Mutating a nanobody against a Rap1a immunity protein

The target was the Rap1a immunity protein domain-containing protein from Leisingera sp. ANG-M7.

Target sequence, possibly a single domain: MIAAALITACSSAAHANNLTGNDLHRMCNQHEGSDLLNSACAFWVIGAWEGMKWGAASVLFVANEGGSAAQINQDVNLILGTCAPESATWEQQTDVFAKYLADHPETRHDSARSLLLASGREAFPCGGTN

Starting nanobody, numbered sequentially rather than by an antibody scheme: QVQLVESGGGLVQAGGSLRLSCAASGSFSSLNAMGWYRQAPGKERELVAAINNVGVARYADSVKGRFTISRDNAKNTVYLQMNSLKPEDTAVYYCNFERLVLAGGRFYDEDYWGKGTPVTVSS

This is the structural model for those sequences.
């Protein structure tokens, strides 16, 4: 009884936390005008980016004896491997991710977070200009 | 939005000790650092010591080995233990609180300063 209840609770949480590129492709590109799916796409993208940025910043705090916000922003971009312009909107970054999913169907079985990073690295690489 | 109250300054003889405290009020869910700066008459304000919310501390070279910064996160209070004080340590000591804010996908600094607490080290 206790084991069955714990398995059920864990299963519900695990499904919510383990999204793939297929799940996000459905939300971002195949929502068929559904406001719910379209909103889920946008909010997931925003939340995932912000979560990864806070995670990187937290590591920089431990590894770095100090730093300005300007230095943190630069270092976070380098850690994540993507350098979106300051003026890039969340709508634009959501569109970038949606296009990446459409263009790379062979990758959609992978973690949605991994594909989000790959999309940013493709669209906004940090190298190649001084 | 963050208020800082310093205490513990005063007059002390060379070779003596003082302990400064700075209590911060407000929201502290962000990554942040607290520290002490000092300004002597006719000089620019300089860093003395700082400590971030995960416990990493740094010191000015002139105070290493004599001063120790520590932090009680439960009380949102930073302490500066000043030992082997010299006349050159005479200054107004200011508490500083700095935090990161994430807005629009970018981090920004927010800085807060105390009013200062004077420390005088007599020969």
């Amino acid at each position: 009884m206790i084991a069955a209840a714990l398995i059920t609770a864990c299963s519900s949480a695990a499904h919510a936390n383990n999204l793939t590129g297929n799940d996000l492709h459905r939300m971002c590109n195949q929502h068929e005008g559904s406001d719910l799916l379209n909103s889920a796409c946008a909010f997931w993208v925003i939340g995932a980016w912000e979560g990864m940025k806070w995670g990187a910043a937290s590591v920089l705090f431990v590894a770095n004896e100090g730093g300005s916000a300007a230095q943190i922003n630069q270092d976070v971009n380098l850690i994540l491997g993507t350098c979106a312009p300051e003026s890039a909107t969340w709508e634009q970054q959501t569109d970038v991710f949606a296009k990446y999913l459409a263009d790379h169907p062979e990758t959609r079985h992978d973690s949605a977070r991994s594909l989000l990073l790959a999309s940013g690295r493709e669209a906004f690489p940090c190298g190649g200009t001084n | 939005q963050v208020q800082l109250v310093e205490s513990g300054g005063g007059l002390v003889q060379a070779g003596g000790s003082l302990r400064l405290s700075c209590a911060a009020s407000g929201s502290f869910s962000s990554l942040n650092a607290m520290g002490w700066y000092r300004q002597a008459p006719g000089k620019e304000r300089e860093l003395v010591a700082a400590i971030n919310n995960v416990g990493v501390a740094r010191y000015a070279d002139s105070v290493k080995g004599r001063f120790t910064i520590s932090r009680d996160n439960a009380k949102n209070t930073v302490y500066l233990q000043m030992n082997s004080l010299k006349p050159e340590d005479t200054a107004v000591y200011y508490c500083n609180f700095e935090r990161l804010v994430l807005a629009g996908g970018r981090f920004y600094d927010e800085d807060y300063w105390g009013k200062g607490t004077p420390v005088t080290v007599s020969s």

All structures and binding effects here were computed from modelled interfaces, and none was measured.

1. With the starting nanobody as the reference, we began with asparagine 52 to aspartate in CDR2 and phenylalanine 107 to serine in CDR3. Asn52 hydrogen-bonded to the backbone of the target's Phe61. Phe107 lay against the target's helical residues Lys53, Trp54, Ala57, Ile72 and Asn73, its backbone hydrogen-bonded to Asn73. Predicted affinity sank below the reference, and no reliable binding arrangement emerged. Losing a large hydrophobic ring was a plausible cause, although the new charge might also have mattered.

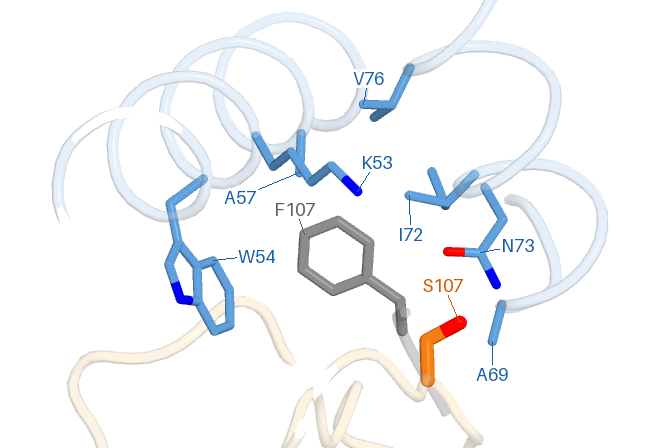
Phenylalanine 107 to serine, overlaid on the reference pose, with the old side chain gray, the new one orange and target residues, including Trp54 and Ile72, blue. In every panel, a dashed line is a polar contact in that particular model; the text counts only contacts that most of the models share.

2. Next came valine 54 to serine and phenylalanine 107 to tyrosine. Val54, in CDR2, rested on the target's Phe61 and Val62, while Phe107 sat between Trp54 and Ile72. Relative to the reference, predicted binding deteriorated, and the model could not place the variant with confidence. Both mutations brought hydroxyls into largely nonpolar surroundings, so either might have been costly.

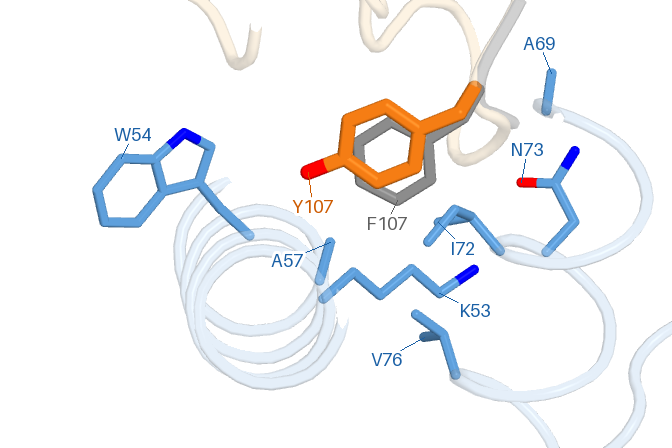
Phenylalanine 107 to tyrosine, with the target's Lys53, Trp54, Ile72 and Asn73.

3. In CDR3 we changed leucine 100 to isoleucine and glycine 105 to glutamate. Leu100 touched the target's Phe61, Ala69 and Ile72; Gly105 made a backbone hydrogen bond to its Lys53. The pair was about neutral for predicted affinity and was not kept. Ile100 retained only Phe61. Glu105 preserved the backbone bond, formed a salt bridge with Lys53, hydrogen-bonded to Gln93 and reached Ala88 and Trp90. Gains and losses may have cancelled.

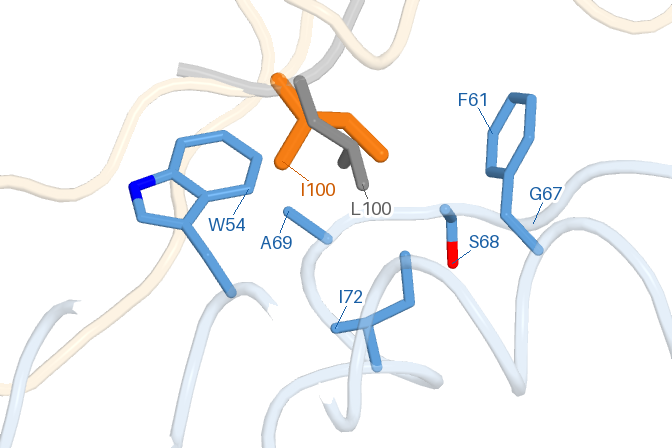
Leucine 100 to isoleucine, with the target's Phe61, Ala69 and Ile72.

4. Alanine 57 to proline altered a CDR2 residue with no persistent target contact. It did essentially nothing to predicted binding, and the reference stood. Proline made no steady contact either, and although the binder's Asn52 lost its hydrogen bond, the loop apparently tolerated the stiffer backbone.

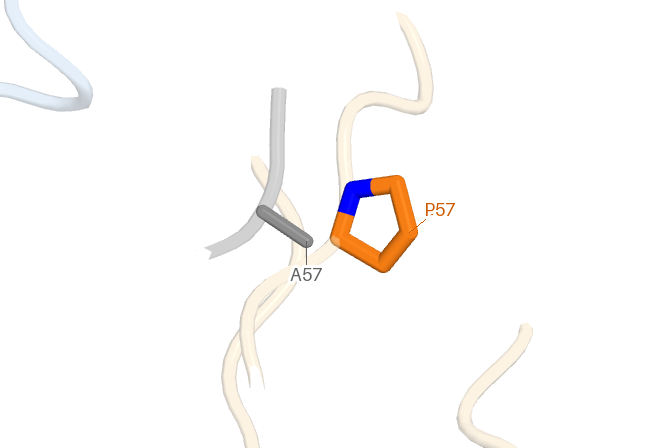
Alanine 57 to proline, with no target residue near enough to draw.

5. We then combined leucine 100 to phenylalanine with glycine 105 to alanine, revisiting the leucine beside the target's Phe61, Ala69 and Ile72 and the glycine bonded to its Lys53. The variant's computed affinity fell below the reference, leaving no trustworthy structure. Since position 105 had accommodated glutamate, crowding by the ring at 100 seemed the likelier cause, though it was not tested alone.

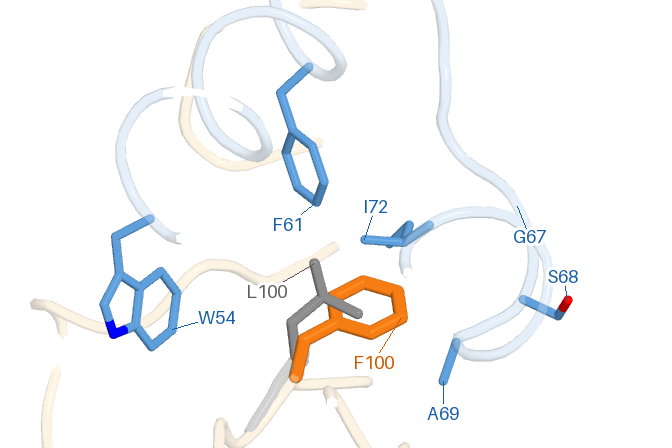
Leucine 100 to phenylalanine, with the target's Trp54, Phe61, Ala69 and Ile72.

6. Asparagine 52 to methionine replaced the side chain that touched the target's Phe61 and bonded to its backbone. Predicted binding remained about the same, so we kept the reference. Methionine lost the hydrogen bond but lay against Phe61 and Glu65, suggesting that extra surface contact could substitute for it.

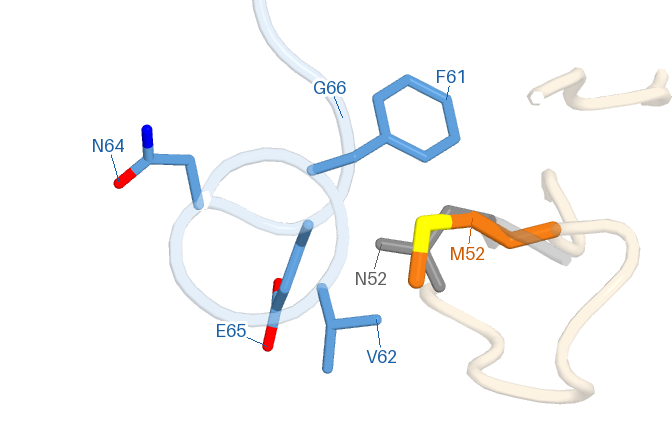
Asparagine 52 to methionine, with the target's Phe61, Val62 and Glu65.

7. Asparagine 53 to lysine changed a CDR2 residue that only grazed the target's Phe61. This mutation was roughly neutral for modelled affinity and was set aside. Lysine found no lasting partner, so its charge probably stayed in solvent.

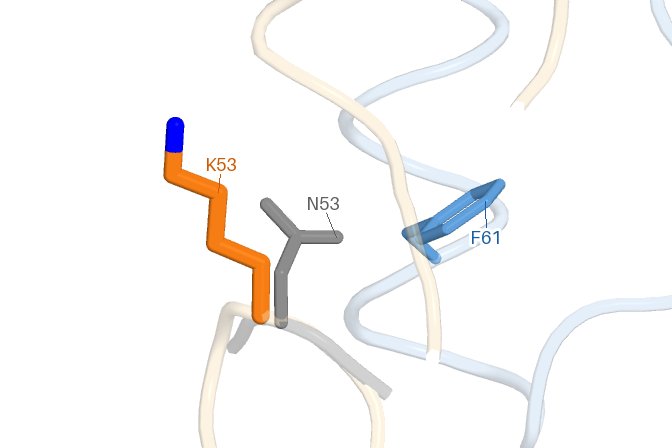
Asparagine 53 to lysine, with the target's Phe61.

8. Phenylalanine 107 to leucine, made alone, removed the ring lying among the target's Lys53, Trp54, Ala57, Ile72 and Asn73. Its predicted effect was to reduce binding relative to the reference, and the complex became uncertain. Hydrophobicity alone was apparently insufficient: a smaller, branched side chain probably could not fill the space as a flat ring did.

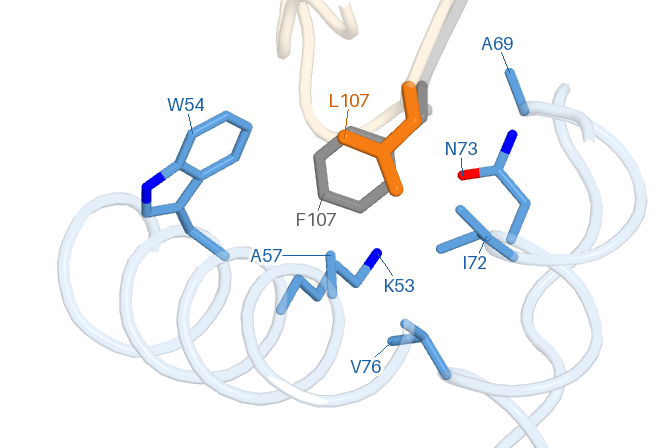
Phenylalanine 107 to leucine, with the target's Trp54, Ala57, Ile72 and Asn73.

9. We paired leucine 100 to phenylalanine with leucine 102 to asparagine. Leu100 contacted the target's Phe61, Ala69 and Ile72, and Leu102, also in CDR3, covered its Glu50 and Trp54. Predicted affinity dropped below the reference, with no dependable placement. Crowding at 100 was again possible, as was the loss of nonpolar cover for the target's tryptophan.

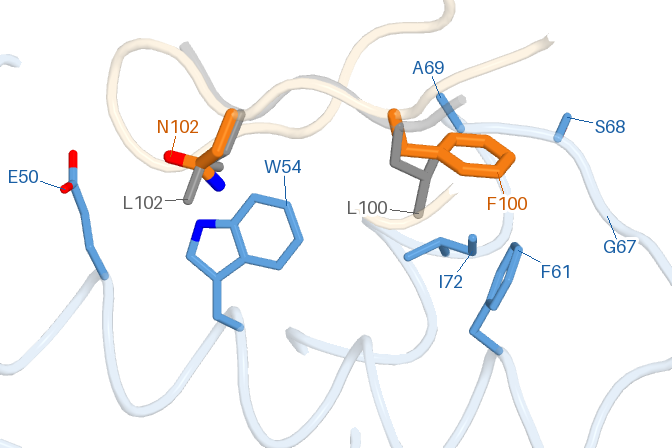
Leucine 100 to phenylalanine and leucine 102 to asparagine, with the target's Glu50, Trp54, Phe61 and Ile72.

10. Phenylalanine 107 to tryptophan enlarged the ring between the target's Trp54 and Ile72. Against the reference, computed binding worsened, and no convincing complex was found. With both leucine and tryptophan disfavored as single mutations, this site appeared closely matched to phenylalanine's size and shape.

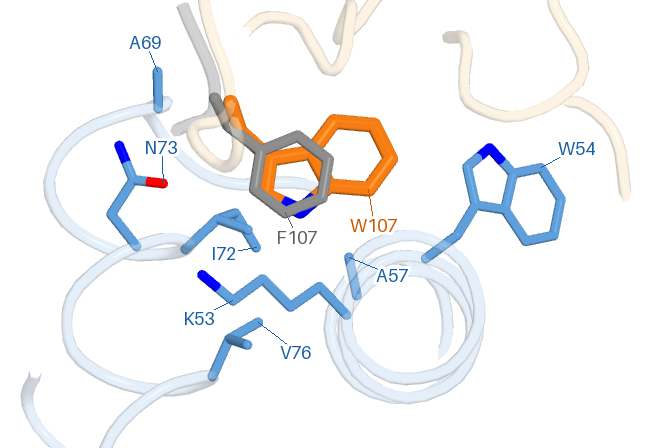
Phenylalanine 107 to tryptophan, with the target's Lys53, Trp54, Ile72 and Asn73.

11. Leucine 102 to histidine changed only the residue resting on the target's Glu50 and Trp54. The mutation reduced predicted affinity and left the binding geometry unresolved, so the reference stayed. Like asparagine, histidine is more polar than leucine, and it probably suited the tryptophan's surface less well.

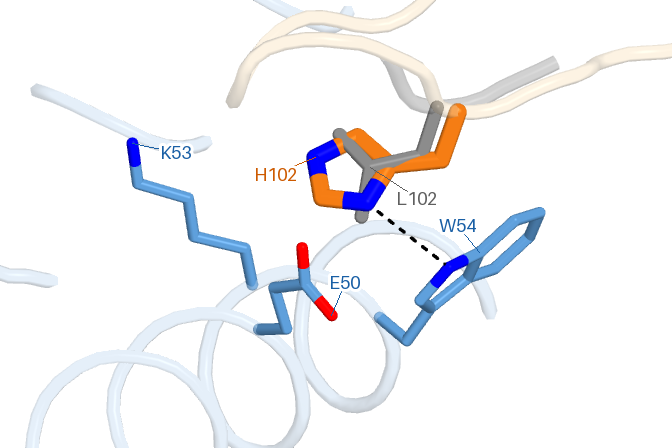
Leucine 102 to histidine, with the target's Glu50, Lys53 and Trp54.

12. We next made arginine 58 to lysine in CDR2 and arginine 106 to tyrosine in CDR3. Arg58 hydrogen-bonded to the backbone of the target's Glu65; Arg106 touched its Asn73 and formed a salt bridge with Glu86. Together they improved predicted binding, and this variant became the reference. Lys58 had no steady contact. Tyr106 lay against Asn73, Pro85 and Glu86 and hydrogen-bonded to the backbone of Ala84 and Glu86, while the binder's Tyr108 gained a hydrogen bond to Glu86. A closer fit to this target loop may have outweighed the lost salt bridge, though neither mutation was isolated.

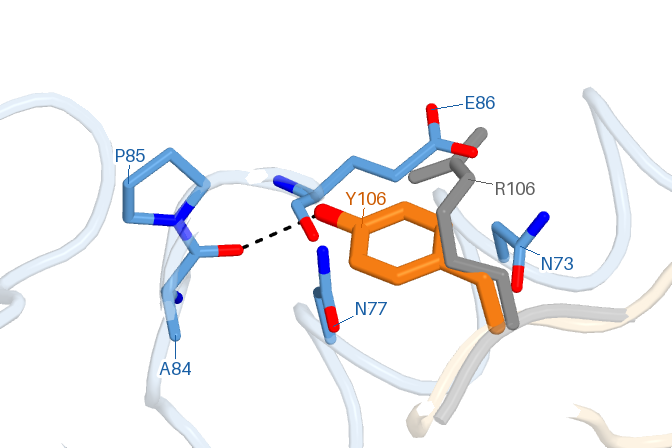
Arginine 106 to tyrosine, with the target's Asn73, Ala84, Pro85 and Glu86.

13. Valine 101 to aspartate came with tyrosine 108 to glutamate, both in CDR3. Val101 brushed the target's Trp54, and Tyr108 hydrogen-bonded to its Glu86. Expected affinity slipped below the new reference, which we retained, and the variant could not be reliably positioned. Glu108 might have repelled Glu86, or Asp101 might have been poorly solvated near Trp54.

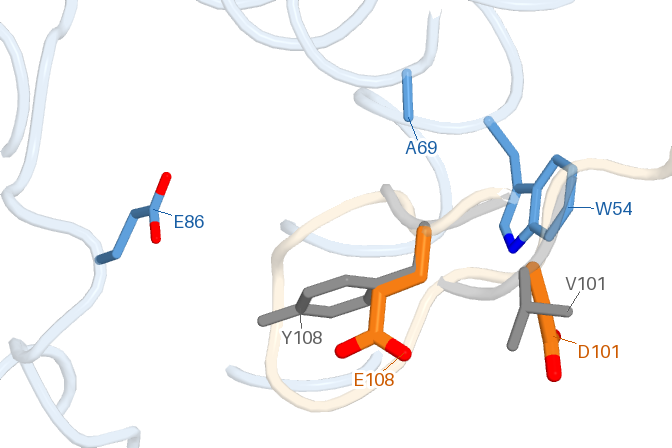
Valine 101 to aspartate and tyrosine 108 to glutamate, with the target's Trp54, Ala69 and Glu86.

14. Still in CDR3, we made glycine 105 to tryptophan and aspartate 111 to glutamate. Gly105 offered only its backbone bond to the target's Lys53, and Asp111 had no regular contact. Predicted binding improved, and both mutations entered the reference. Trp105 kept that bond and spread across the target's Trp49, Lys53, Ala84, Trp90 and Gln93. The binder's Tyr106 added a hydrogen bond to Asn77, while its Asn52 lost the one to Phe61. Glu111 made no steady contact, so filling this partly aromatic patch was the likelier explanation, although untested alone.

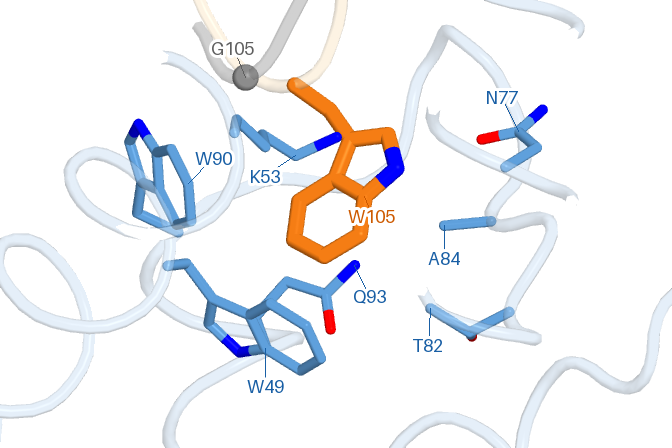
Glycine 105 to tryptophan, with the target's Trp49, Lys53, Ala84, Trp90 and Gln93.

15. Tyrosine 108 to phenylalanine removed the hydroxyl from the residue bonded to the target's Glu86. The mutation was about neutral for predicted affinity and was not carried forward. Phe108 only skimmed Ala69 and Glu86, suggesting that the hydrogen bond had contributed little.

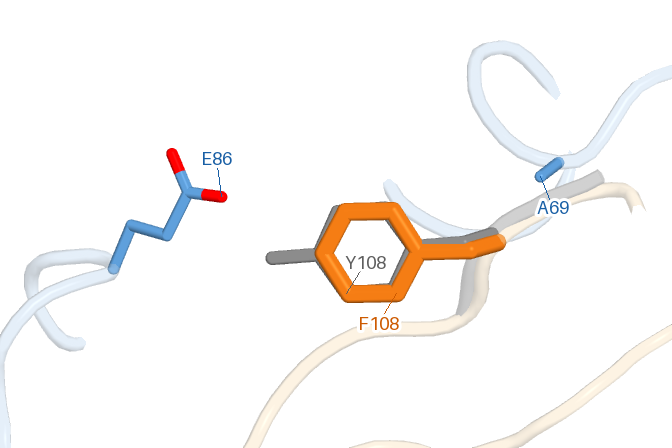
Tyrosine 108 to phenylalanine, with the target's Ala69 and Glu86.

16. Valine 56 to isoleucine lengthened a CDR2 side chain touching the target's Glu65. It did essentially nothing to computed binding, and the reference was unchanged. Ile56 also reached the target's Val62, while the binder's Tyr106 lost some contact with Asn77. One added methylene probably buried too little surface to matter.

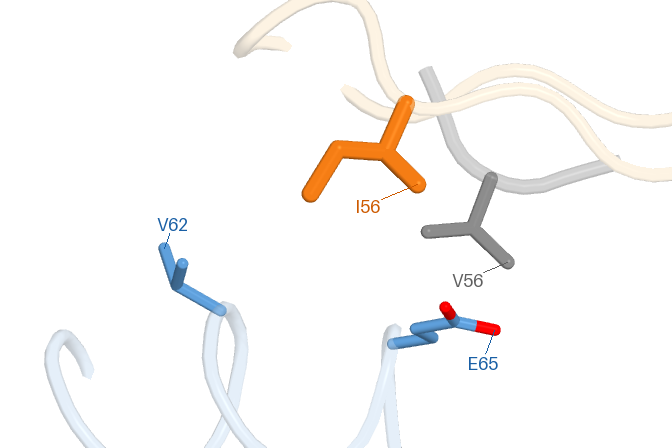
Valine 56 to isoleucine, with the target's Val62 and Glu65.

17. We combined tyrosine 106 to leucine with phenylalanine 107 to threonine. Tyr106 touched the target's Asn73, Asn77, Ala84 and Glu86, hydrogen-bonding to Asn77 and the Ala84 backbone; Phe107 occupied its site beside Trp54 and Ile72. Predicted affinity sank far below the reference, with no credible complex, and neither mutation was kept. Removing neighboring rings and the tyrosine's hydroxyl probably stripped away much of CDR3's hold.

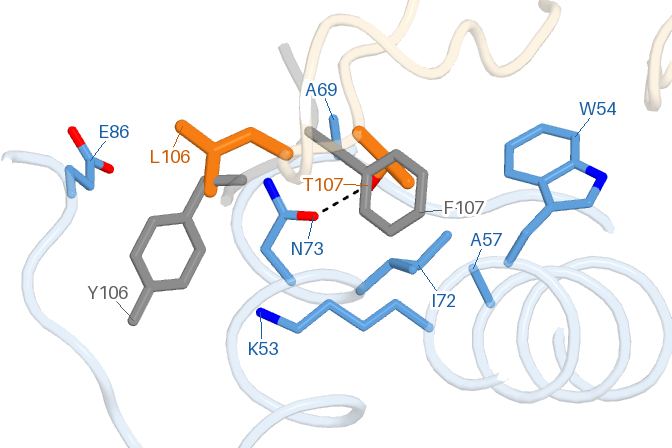
Tyrosine 106 to leucine and phenylalanine 107 to threonine, with the target's Trp54, Ile72, Asn73 and Glu86.

18. Valine 54 to phenylalanine changed a CDR2 residue that, in the current reference, only just reached the target's Val62. Predicted binding improved, and this variant became the reference. Phe54 rested on both Phe61 and Val62, and the binder's Asn52 regained its hydrogen bond to the Phe61 backbone. The larger ring probably closed a gap over this hydrophobic stretch of helix.

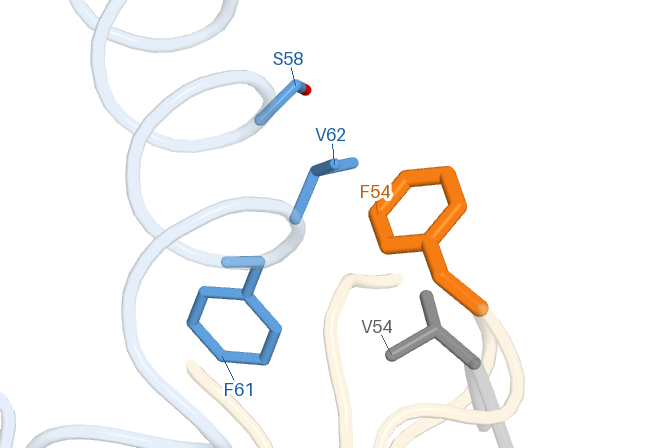
Valine 54 to phenylalanine, with the target's Ser58, Phe61 and Val62.

That variant was the best overall, with a confidently modelled interface and predicted binding far better than at the start. It carried valine 54 to phenylalanine, arginine 58 to lysine, glycine 105 to tryptophan, arginine 106 to tyrosine and aspartate 111 to glutamate.

Final nanobody: QVQLVESGGGLVQAGGSLRLSCAASGSFSSLNAMGWYRQAPGKERELVAAINNFGVAKYADSVKGRFTISRDNAKNTVYLQMNSLKPEDTAVYYCNFERLVLAGWYFYDEEYWGKGTPVTVSS

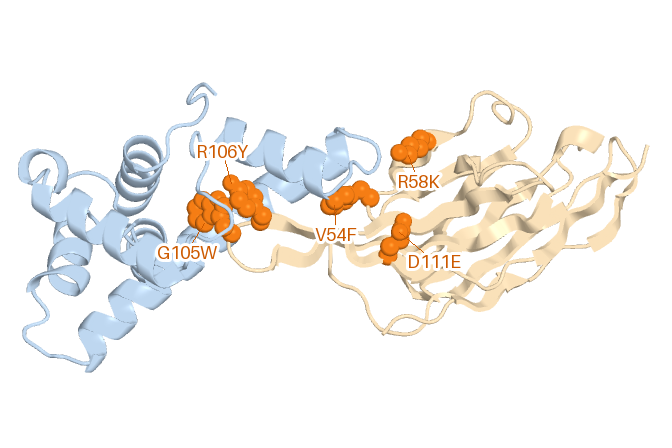
The final complex, with the target pale blue, the nanobody pale orange and the mutated side chains as orange spheres.

For this target, the predictions favored three consecutive aromatic residues in CDR3. Tryptophan at 105 covered the patch around the target's Trp49 and Trp90, tyrosine at 106 supplied a ring and hydrogen bonds near its Asn77 and Ala84, and phenylalanine at 107 fitted between its Trp54 and Ile72. Every variant replacing that phenylalanine fared worse.

Around this core, they favored leucines at binder positions 100 and 102, joining CDR1's unmutated Leu31 on the target's Trp54, and phenylalanine at binder position 54 over the target's Phe61 and Val62. The changes tolerated at binder positions 52, 53, 56 and 57, and the loss of the hydroxyl at 108, mattered little.

The predictions argued against resizing the side chain at 107 or making 102 polar. Less certainly, because these came in pairs, they disfavored a ring at 100, serine at 54 and acidic residues at 101 and 108. Overall, they favored well-fitted rings and hydrophobic cover, while the salt bridges appeared dispensable.